Mutating a helical minibinder against a putative bacterial endonuclease

The surface this minibinder covers on its target, a putative bacterial endonuclease, includes a strand with exposed backbone and helices bearing aromatic and positively charged side chains.

Target sequence: MWVYIMASGWNGTLYVGVTNSLSRRIAEHREGRGSEFARQYGVSHLVYAERYDRADEAIAQEKRMKKWHRERKVALIEAANPTWRDLSDRIHLD

The 66-residue starting binder: MTREEILELLDYFFQAHVDTSDAIEILEEENAREPSPAIERMIEDLEAFRDDLTRRRIAVERYAAQ

Structure prediction before any mutation:
Amino acid sequence: MWVYIMASGWNGTLYVGVTNSLSRRIAEHREGRGSEFARQYGVSHLVYAERYDRADEAIAQEKRMKKWHRERKVALIEAANPTWRDLSDRIHLD
Amino acid sequence: MTREEILELLDYFFQAHVDTSDAIEILEEENAREPSPAIERMIEDLEAFRDDLTRRRIAVERYAAQ
């Protein structure tokens, strides 16, 4: 199970999610989920990912992170990924 | 509104749009298994709500561009 953050680019629009398959979920984000408007926003960069062995822990963390102010999410991203690199093509994240 | 408040609203509307799409997908899968006018109505209502989220996000963007 993965808790992750997608972004539209450096300091861009953020999306927090939880999934059992990062590769599938990233593809869904890039497709825009049936909306031309969502597609043009380009929230398609994986900028943070954390693996959890327990699904309940992952779901709880995702819910907490969704309630954080943006600056706290930004701090989390920048602690390990200060340049907001797209992590989706660097490692096997499934 | 401050720049930070604007960014918070844009994140919120995008997050809600994606989550609504996920809910629609769940209902669409159920309707494919066992067609139901009630489920079709729920999908239609959620699609309208998602369109409204898009309009609200655009409105915030236009405000921020002033």

All structures and binding changes here come from computer prediction, with nothing measured in a laboratory. Each variant mutates the parent sequence, the best binder so far, and is compared with it.

Would a variant with glutamate in place of Thr54 beat the parent sequence at binding the target?

Prediction: Most likely, yes. On the binder's second helix, glutamate keeps threonine's contact with target Phe37 and adds a hydrogen bond to that residue's backbone, though the bond need not be the cause of the gain. Glu54 is carried forward.

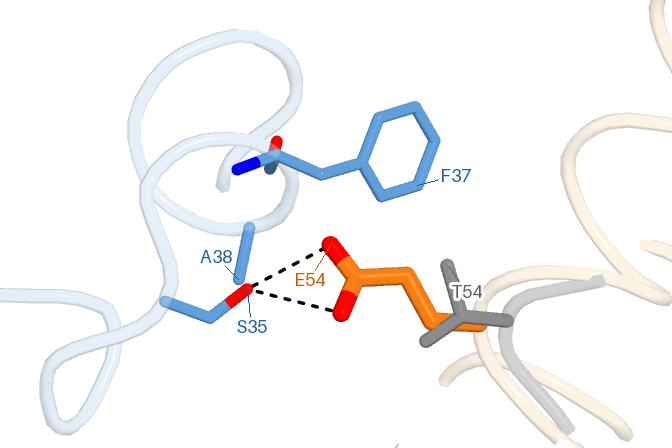
Glutamate (orange) in place of Thr54 (gray), with target Ser35, Phe37 and Ala38 in blue. Throughout, dashed lines are the polar contacts of just the one model drawn; the text follows the consensus of the predictions, so the two can differ.

Does asparagine in place of Gln15 make the binder stick better?

Prediction: No, binding is expected to worsen. From the first helix, Gln15 rests against target Tyr15 and Lys66 and hydrogen-bonds to the Val16 backbone. The shorter asparagine adds a bond to the backbone of target Leu14 but loses Lys66, suggesting that reach matters more than an extra bond.

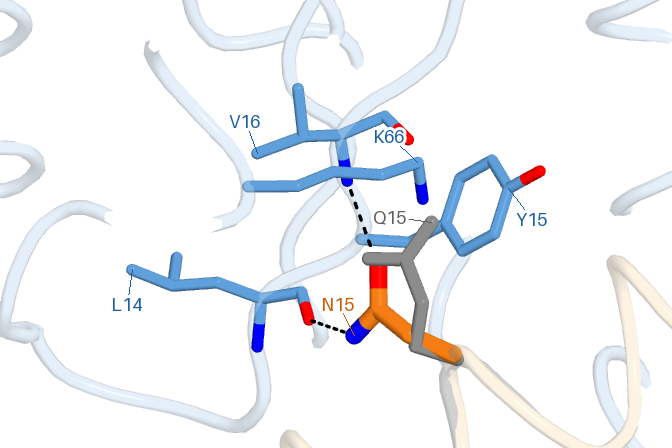
Asparagine in place of Gln15, with target Leu14, Tyr15, Val16 and Lys66.

With valine in place of Glu54, is the binder stronger or weaker?

Prediction: Neither; computed binding is comparable. Valine still lies against target Phe37 but cannot make the backbone hydrogen bond, which therefore seems dispensable. The parent sequence keeps Glu54.

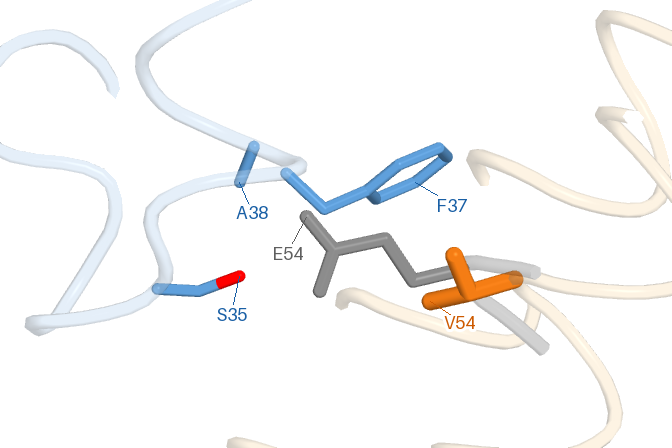
Valine in place of Glu54, with target Ser35, Phe37 and Ala38.

Is phenylalanine in place of Gln15, with tyrosine in place of Arg50, bad news for binding?

Prediction: Yes, modelled binding suffers greatly, and no reliable complex emerges. Phenylalanine cannot supply glutamine's hydrogen bond to target Val16. Arg50, on the second helix, has no lasting target contact, so position 15 is the likelier cause, though the pair cannot be separated.

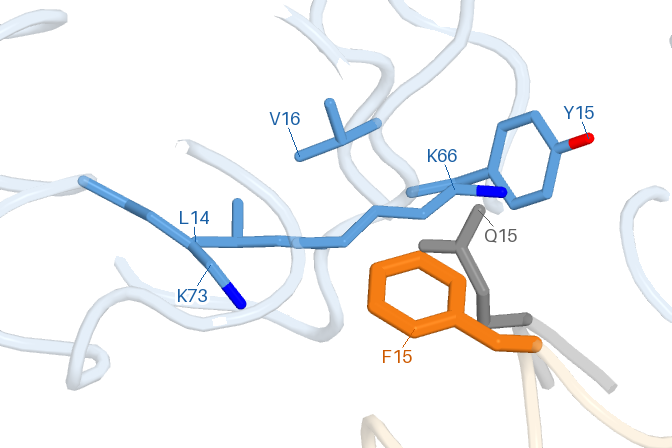
Phenylalanine in place of Gln15, with target Tyr15, Val16 and Lys66.

Would glutamate in place of Arg3, with histidine in place of Phe14, outdo the parent sequence?

Prediction: Probably not; it falls far short, with no dependable placement on the target. In the parent's first helix, Arg3 only grazes target Asn11, whereas Phe14 nestles among target Thr13, Tyr15 and Val43. A smaller, more polar ring may suit that largely hydrophobic site poorly, but either mutation could contribute.

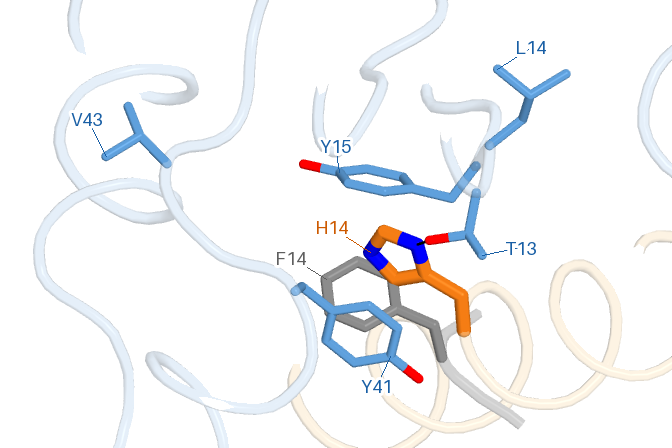
Histidine in place of Phe14, with target Thr13, Tyr15 and Val43.

Does arginine in place of Gln15 improve the binder's grip?

Prediction: No, expected binding is much worse, and the binder's position becomes uncertain. Arginine would bring extra length and a positive charge beside target Lys66, plausibly spoiling the fit that the neutral amide has against the strand.

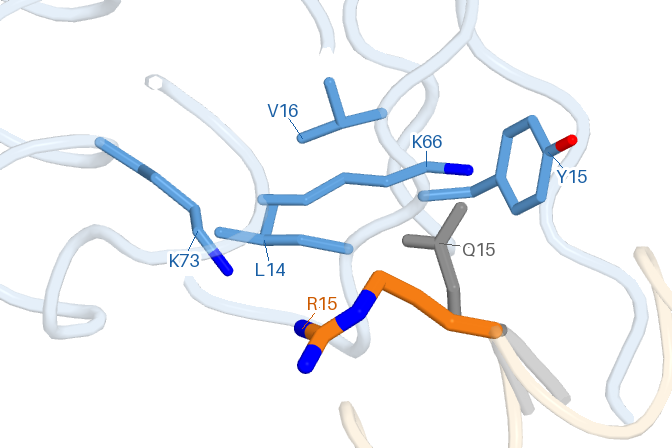
Arginine in place of Gln15, overlaid on the parent's pose, with target Tyr15, Val16 and Lys66.

Does lysine in place of Leu7 give a stronger or weaker binder?

Prediction: Much weaker in the model, with no trustworthy bound arrangement. Leu7, on the first helix, leans on target Arg70. Lysine probably trades that nonpolar contact for repulsion between like charges.

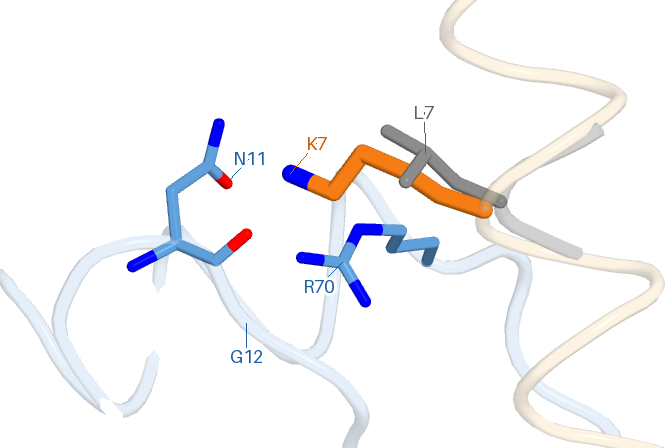
Lysine in place of Leu7, overlaid on the parent's pose, with target Asn11, Gly12 and Arg70.

Does binding suffer with glutamate in place of Leu7 and leucine in place of His17?

Prediction: Yes, computed binding drops sharply, and the complex is unresolved. Glutamate might attract target Arg70, but it gives up leucine's hydrophobic surface. His17, further along the same helix, only brushes target Ser35, yet its replacement may share the blame.

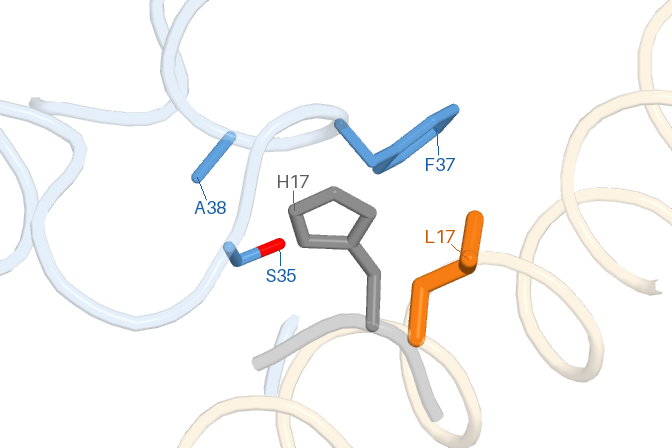
Leucine in place of His17, with target Ser35, Phe37 and Ala38.

Would glutamate in place of Gln15 bind the target better than the parent sequence does?

Prediction: Probably not; it falls short and cannot be placed with confidence. Glutamate has glutamine's length but lacks its hydrogen-bond donor. That likely costs the bond to the target's Val16 backbone, and any attraction to Lys66 seems not to compensate.

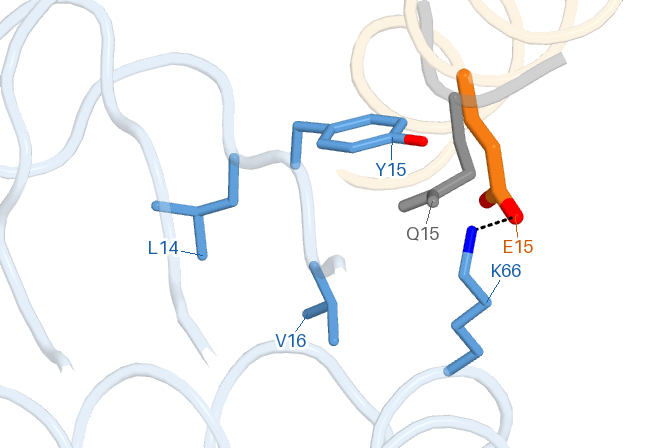
Glutamate in place of Gln15, with target Tyr15, Val16 and Lys66.

Do aspartate in place of Gln15 and tyrosine in place of Glu61 help the binder stick?

Prediction: No, modelled binding is far worse, with no settled geometry. Aspartate lacks both the reach and the donor that glutamine offers target Lys66 and Val16. Glu61, on the second helix, now hardly meets target Tyr41, but a bulky ring there could also matter.

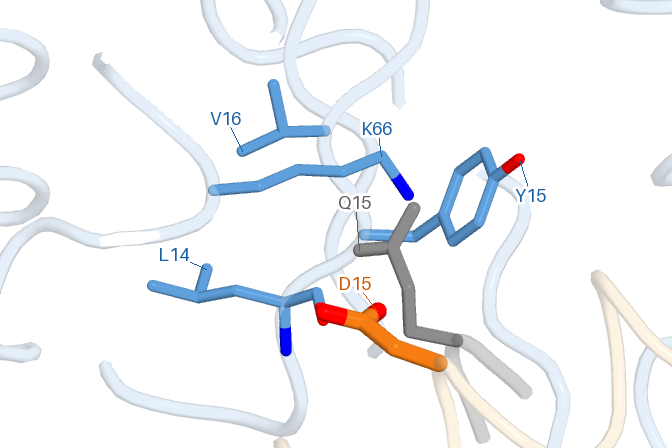
Aspartate in place of Gln15, with target Tyr15, Val16 and Lys66.

With histidine in place of Arg3 and isoleucine in place of Asp19, is binding stronger or weaker?

Prediction: Weaker binding is expected, and the docking is uncertain. Asp19, on the first helix, hydrogen-bonds to target Tyr15 and forms a salt bridge with Lys66. Isoleucine can do neither, which probably outweighs altering Arg3's faint contact with target Asn11, although neither mutation is tested alone.

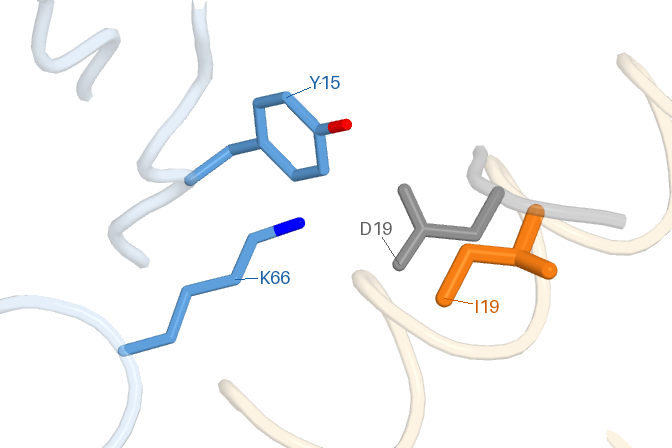
Isoleucine in place of Asp19, with target Tyr15 and Lys66.

Is proline in place of Leu7 bad news for binding?

Prediction: Yes, computed binding declines, leaving no reliable view of the new contacts. Proline offers target Arg70 less side chain to rest against and, lacking a backbone amide hydrogen, may disturb the binder's first helix.

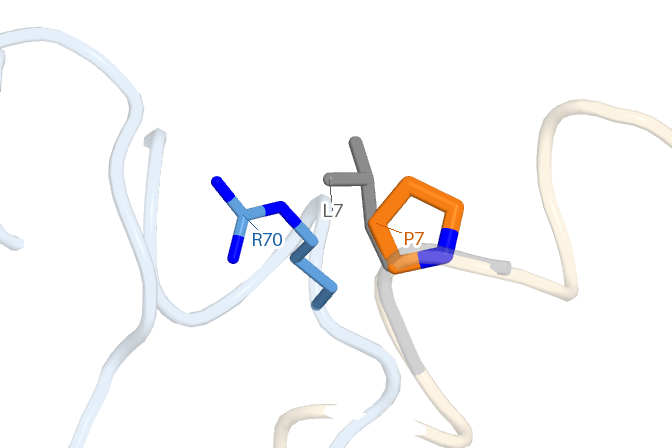
Proline in place of Leu7, with target Arg70.

Would phenylalanine in place of Asp11, with arginine in place of Ser21, beat the parent sequence?

Prediction: Probably not; it lags far behind and finds no convincing fit. Both sites lie on the first helix. Asp11 touches target Leu14, hydrogen-bonds to its backbone and pairs with Arg70, and phenylalanine can make neither polar link. Ser21 sits against target Arg33, which could repel an arginine. Either mutation might explain the loss.

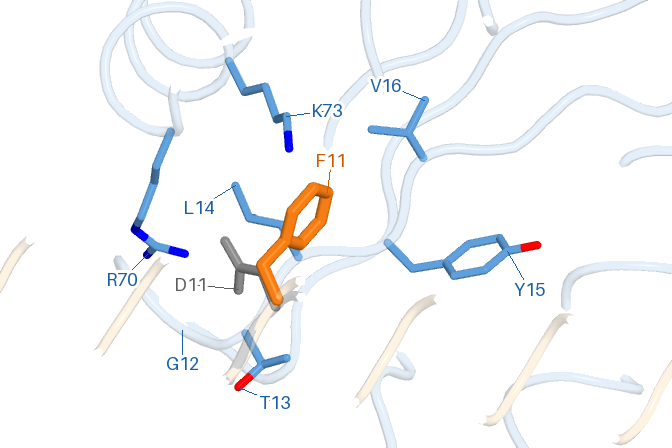
Phenylalanine in place of Asp11, overlaid on the parent's pose, with target Leu14 and Arg70.

Do tryptophan in place of Gln15 and serine in place of Arg57 tighten the binder's hold?

Prediction: No, expected binding falls steeply, and the bound structure is doubtful. Tryptophan may crowd the space by target Tyr15 and Lys66. On the second helix, serine removes most of a side chain that lies along target Phe37 and Tyr41. Their separate costs are unknown.

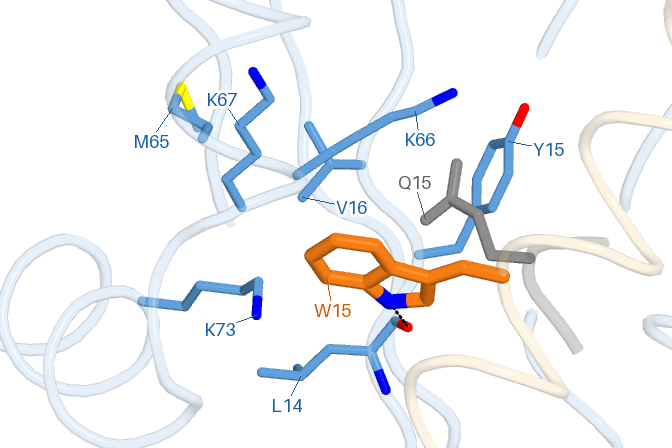
Tryptophan in place of Gln15, with target Tyr15, Val16 and Lys66.

Does phenylalanine in place of Arg57 make a stronger or weaker binder?

Prediction: Much stronger, as modelled. Position 57 still contacts target Phe37 and Tyr41, and a rigid, nonpolar ring probably complements these aromatics better than flexible, charged arginine. The gain comes even though binder Phe14 loses touch with target Tyr15. Phe57 joins the parent sequence.

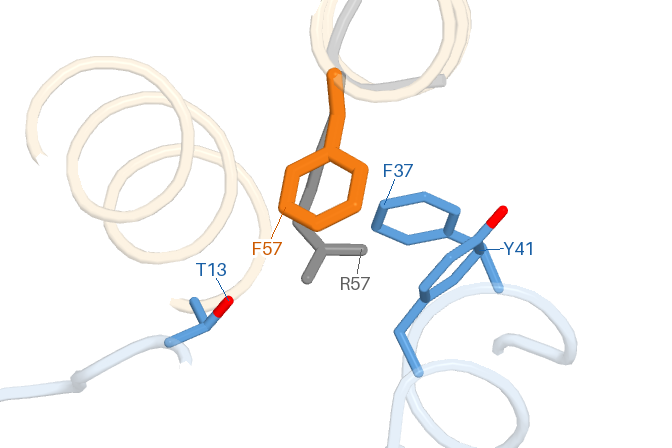
Phenylalanine in place of Arg57, with target Thr13, Phe37 and Tyr41.

Does binding suffer with valine in place of Glu25 and glutamate in place of Ile26?

Prediction: No, computed binding rises greatly. Glu25, on the first helix, forms a salt bridge with target Arg33 but sits near the like-charged target Glu28. Valine rests against Arg33 and may relieve that repulsion. Position 26 has no consistent target contact before or after, while binder Ile58 gains contact with target Phe37. The credit belongs to the pair, and both mutations are carried forward.

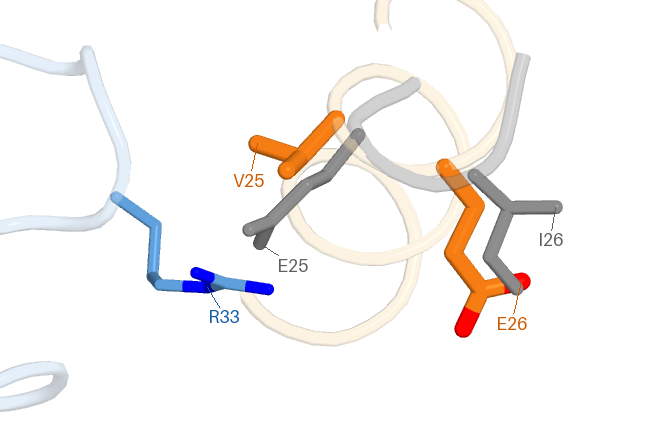
Valine in place of Glu25 and glutamate in place of Ile26, with target Arg33.

Would tyrosine in place of Leu10 outdo the parent sequence?

Prediction: Probably not; it falls far short. Leu10, on the first helix, just skims target Thr13. With tyrosine the binder shifts, perhaps to accommodate the larger ring, which only grazes target Met1. Binder Asp22 and Val25 lose their contacts with target Arg33, and binder Ile58 parts from target Phe37.

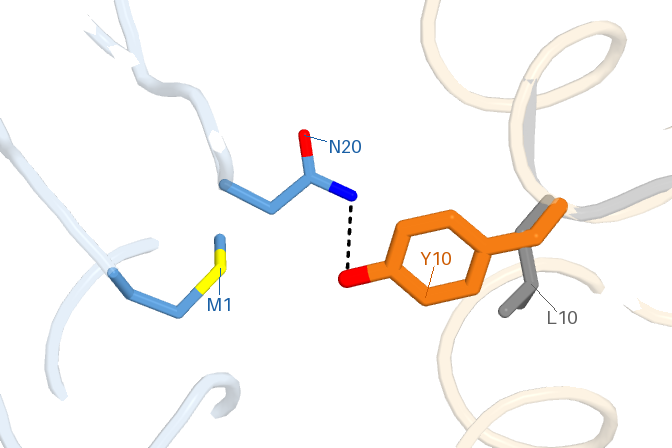
Tyrosine in place of Leu10, with the parent overlaid on the new pose beside target Met1 and Asn20.

The best design overall carries Val25, Glu26, Glu54 and Phe57. Its interface is confidently modelled, and it is predicted to bind far better than the starting binder.

Final sequence: MTREEILELLDYFFQAHVDTSDAIVELEEENAREPSPAIERMIEDLEAFRDDLERRFIAVERYAAQ

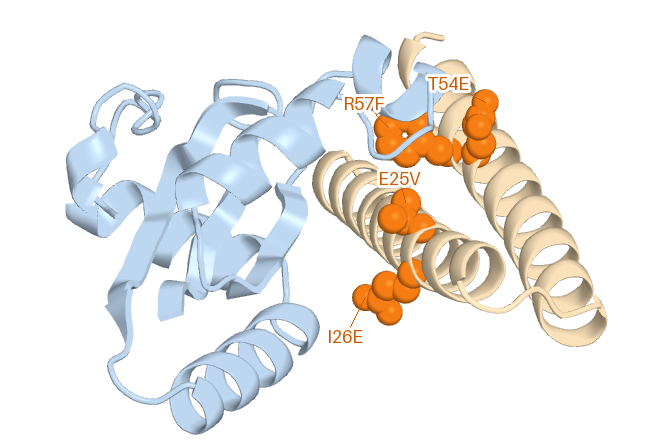
The final complex, with the target pale blue, the binder pale orange and side chains that differ from the start as orange spheres.

The predictions favor a first helix with closely fitted polar side chains. Binder Gln15 is the clearest case: a neutral amide long enough to reach both the target's Val16 backbone and Lys66. Asp11 bridges target Leu14 and Arg70, and Asp19 links target Tyr15 and Lys66, although the evidence for both comes from paired mutations.

Elsewhere they favor hydrophobic contact: Leu7 against target Arg70, and Phe14 and Phe57 against target Phe37 and Tyr41, with Ile58 alongside. Position 54 accepts glutamate or valine, and Val25 beside target Arg33 is favored together with Glu26. They argue against shortening, charging or enlarging Gln15, placing a charge or proline at position 7, and putting tyrosine at position 10, where even a residue with little target contact can shift the whole binder.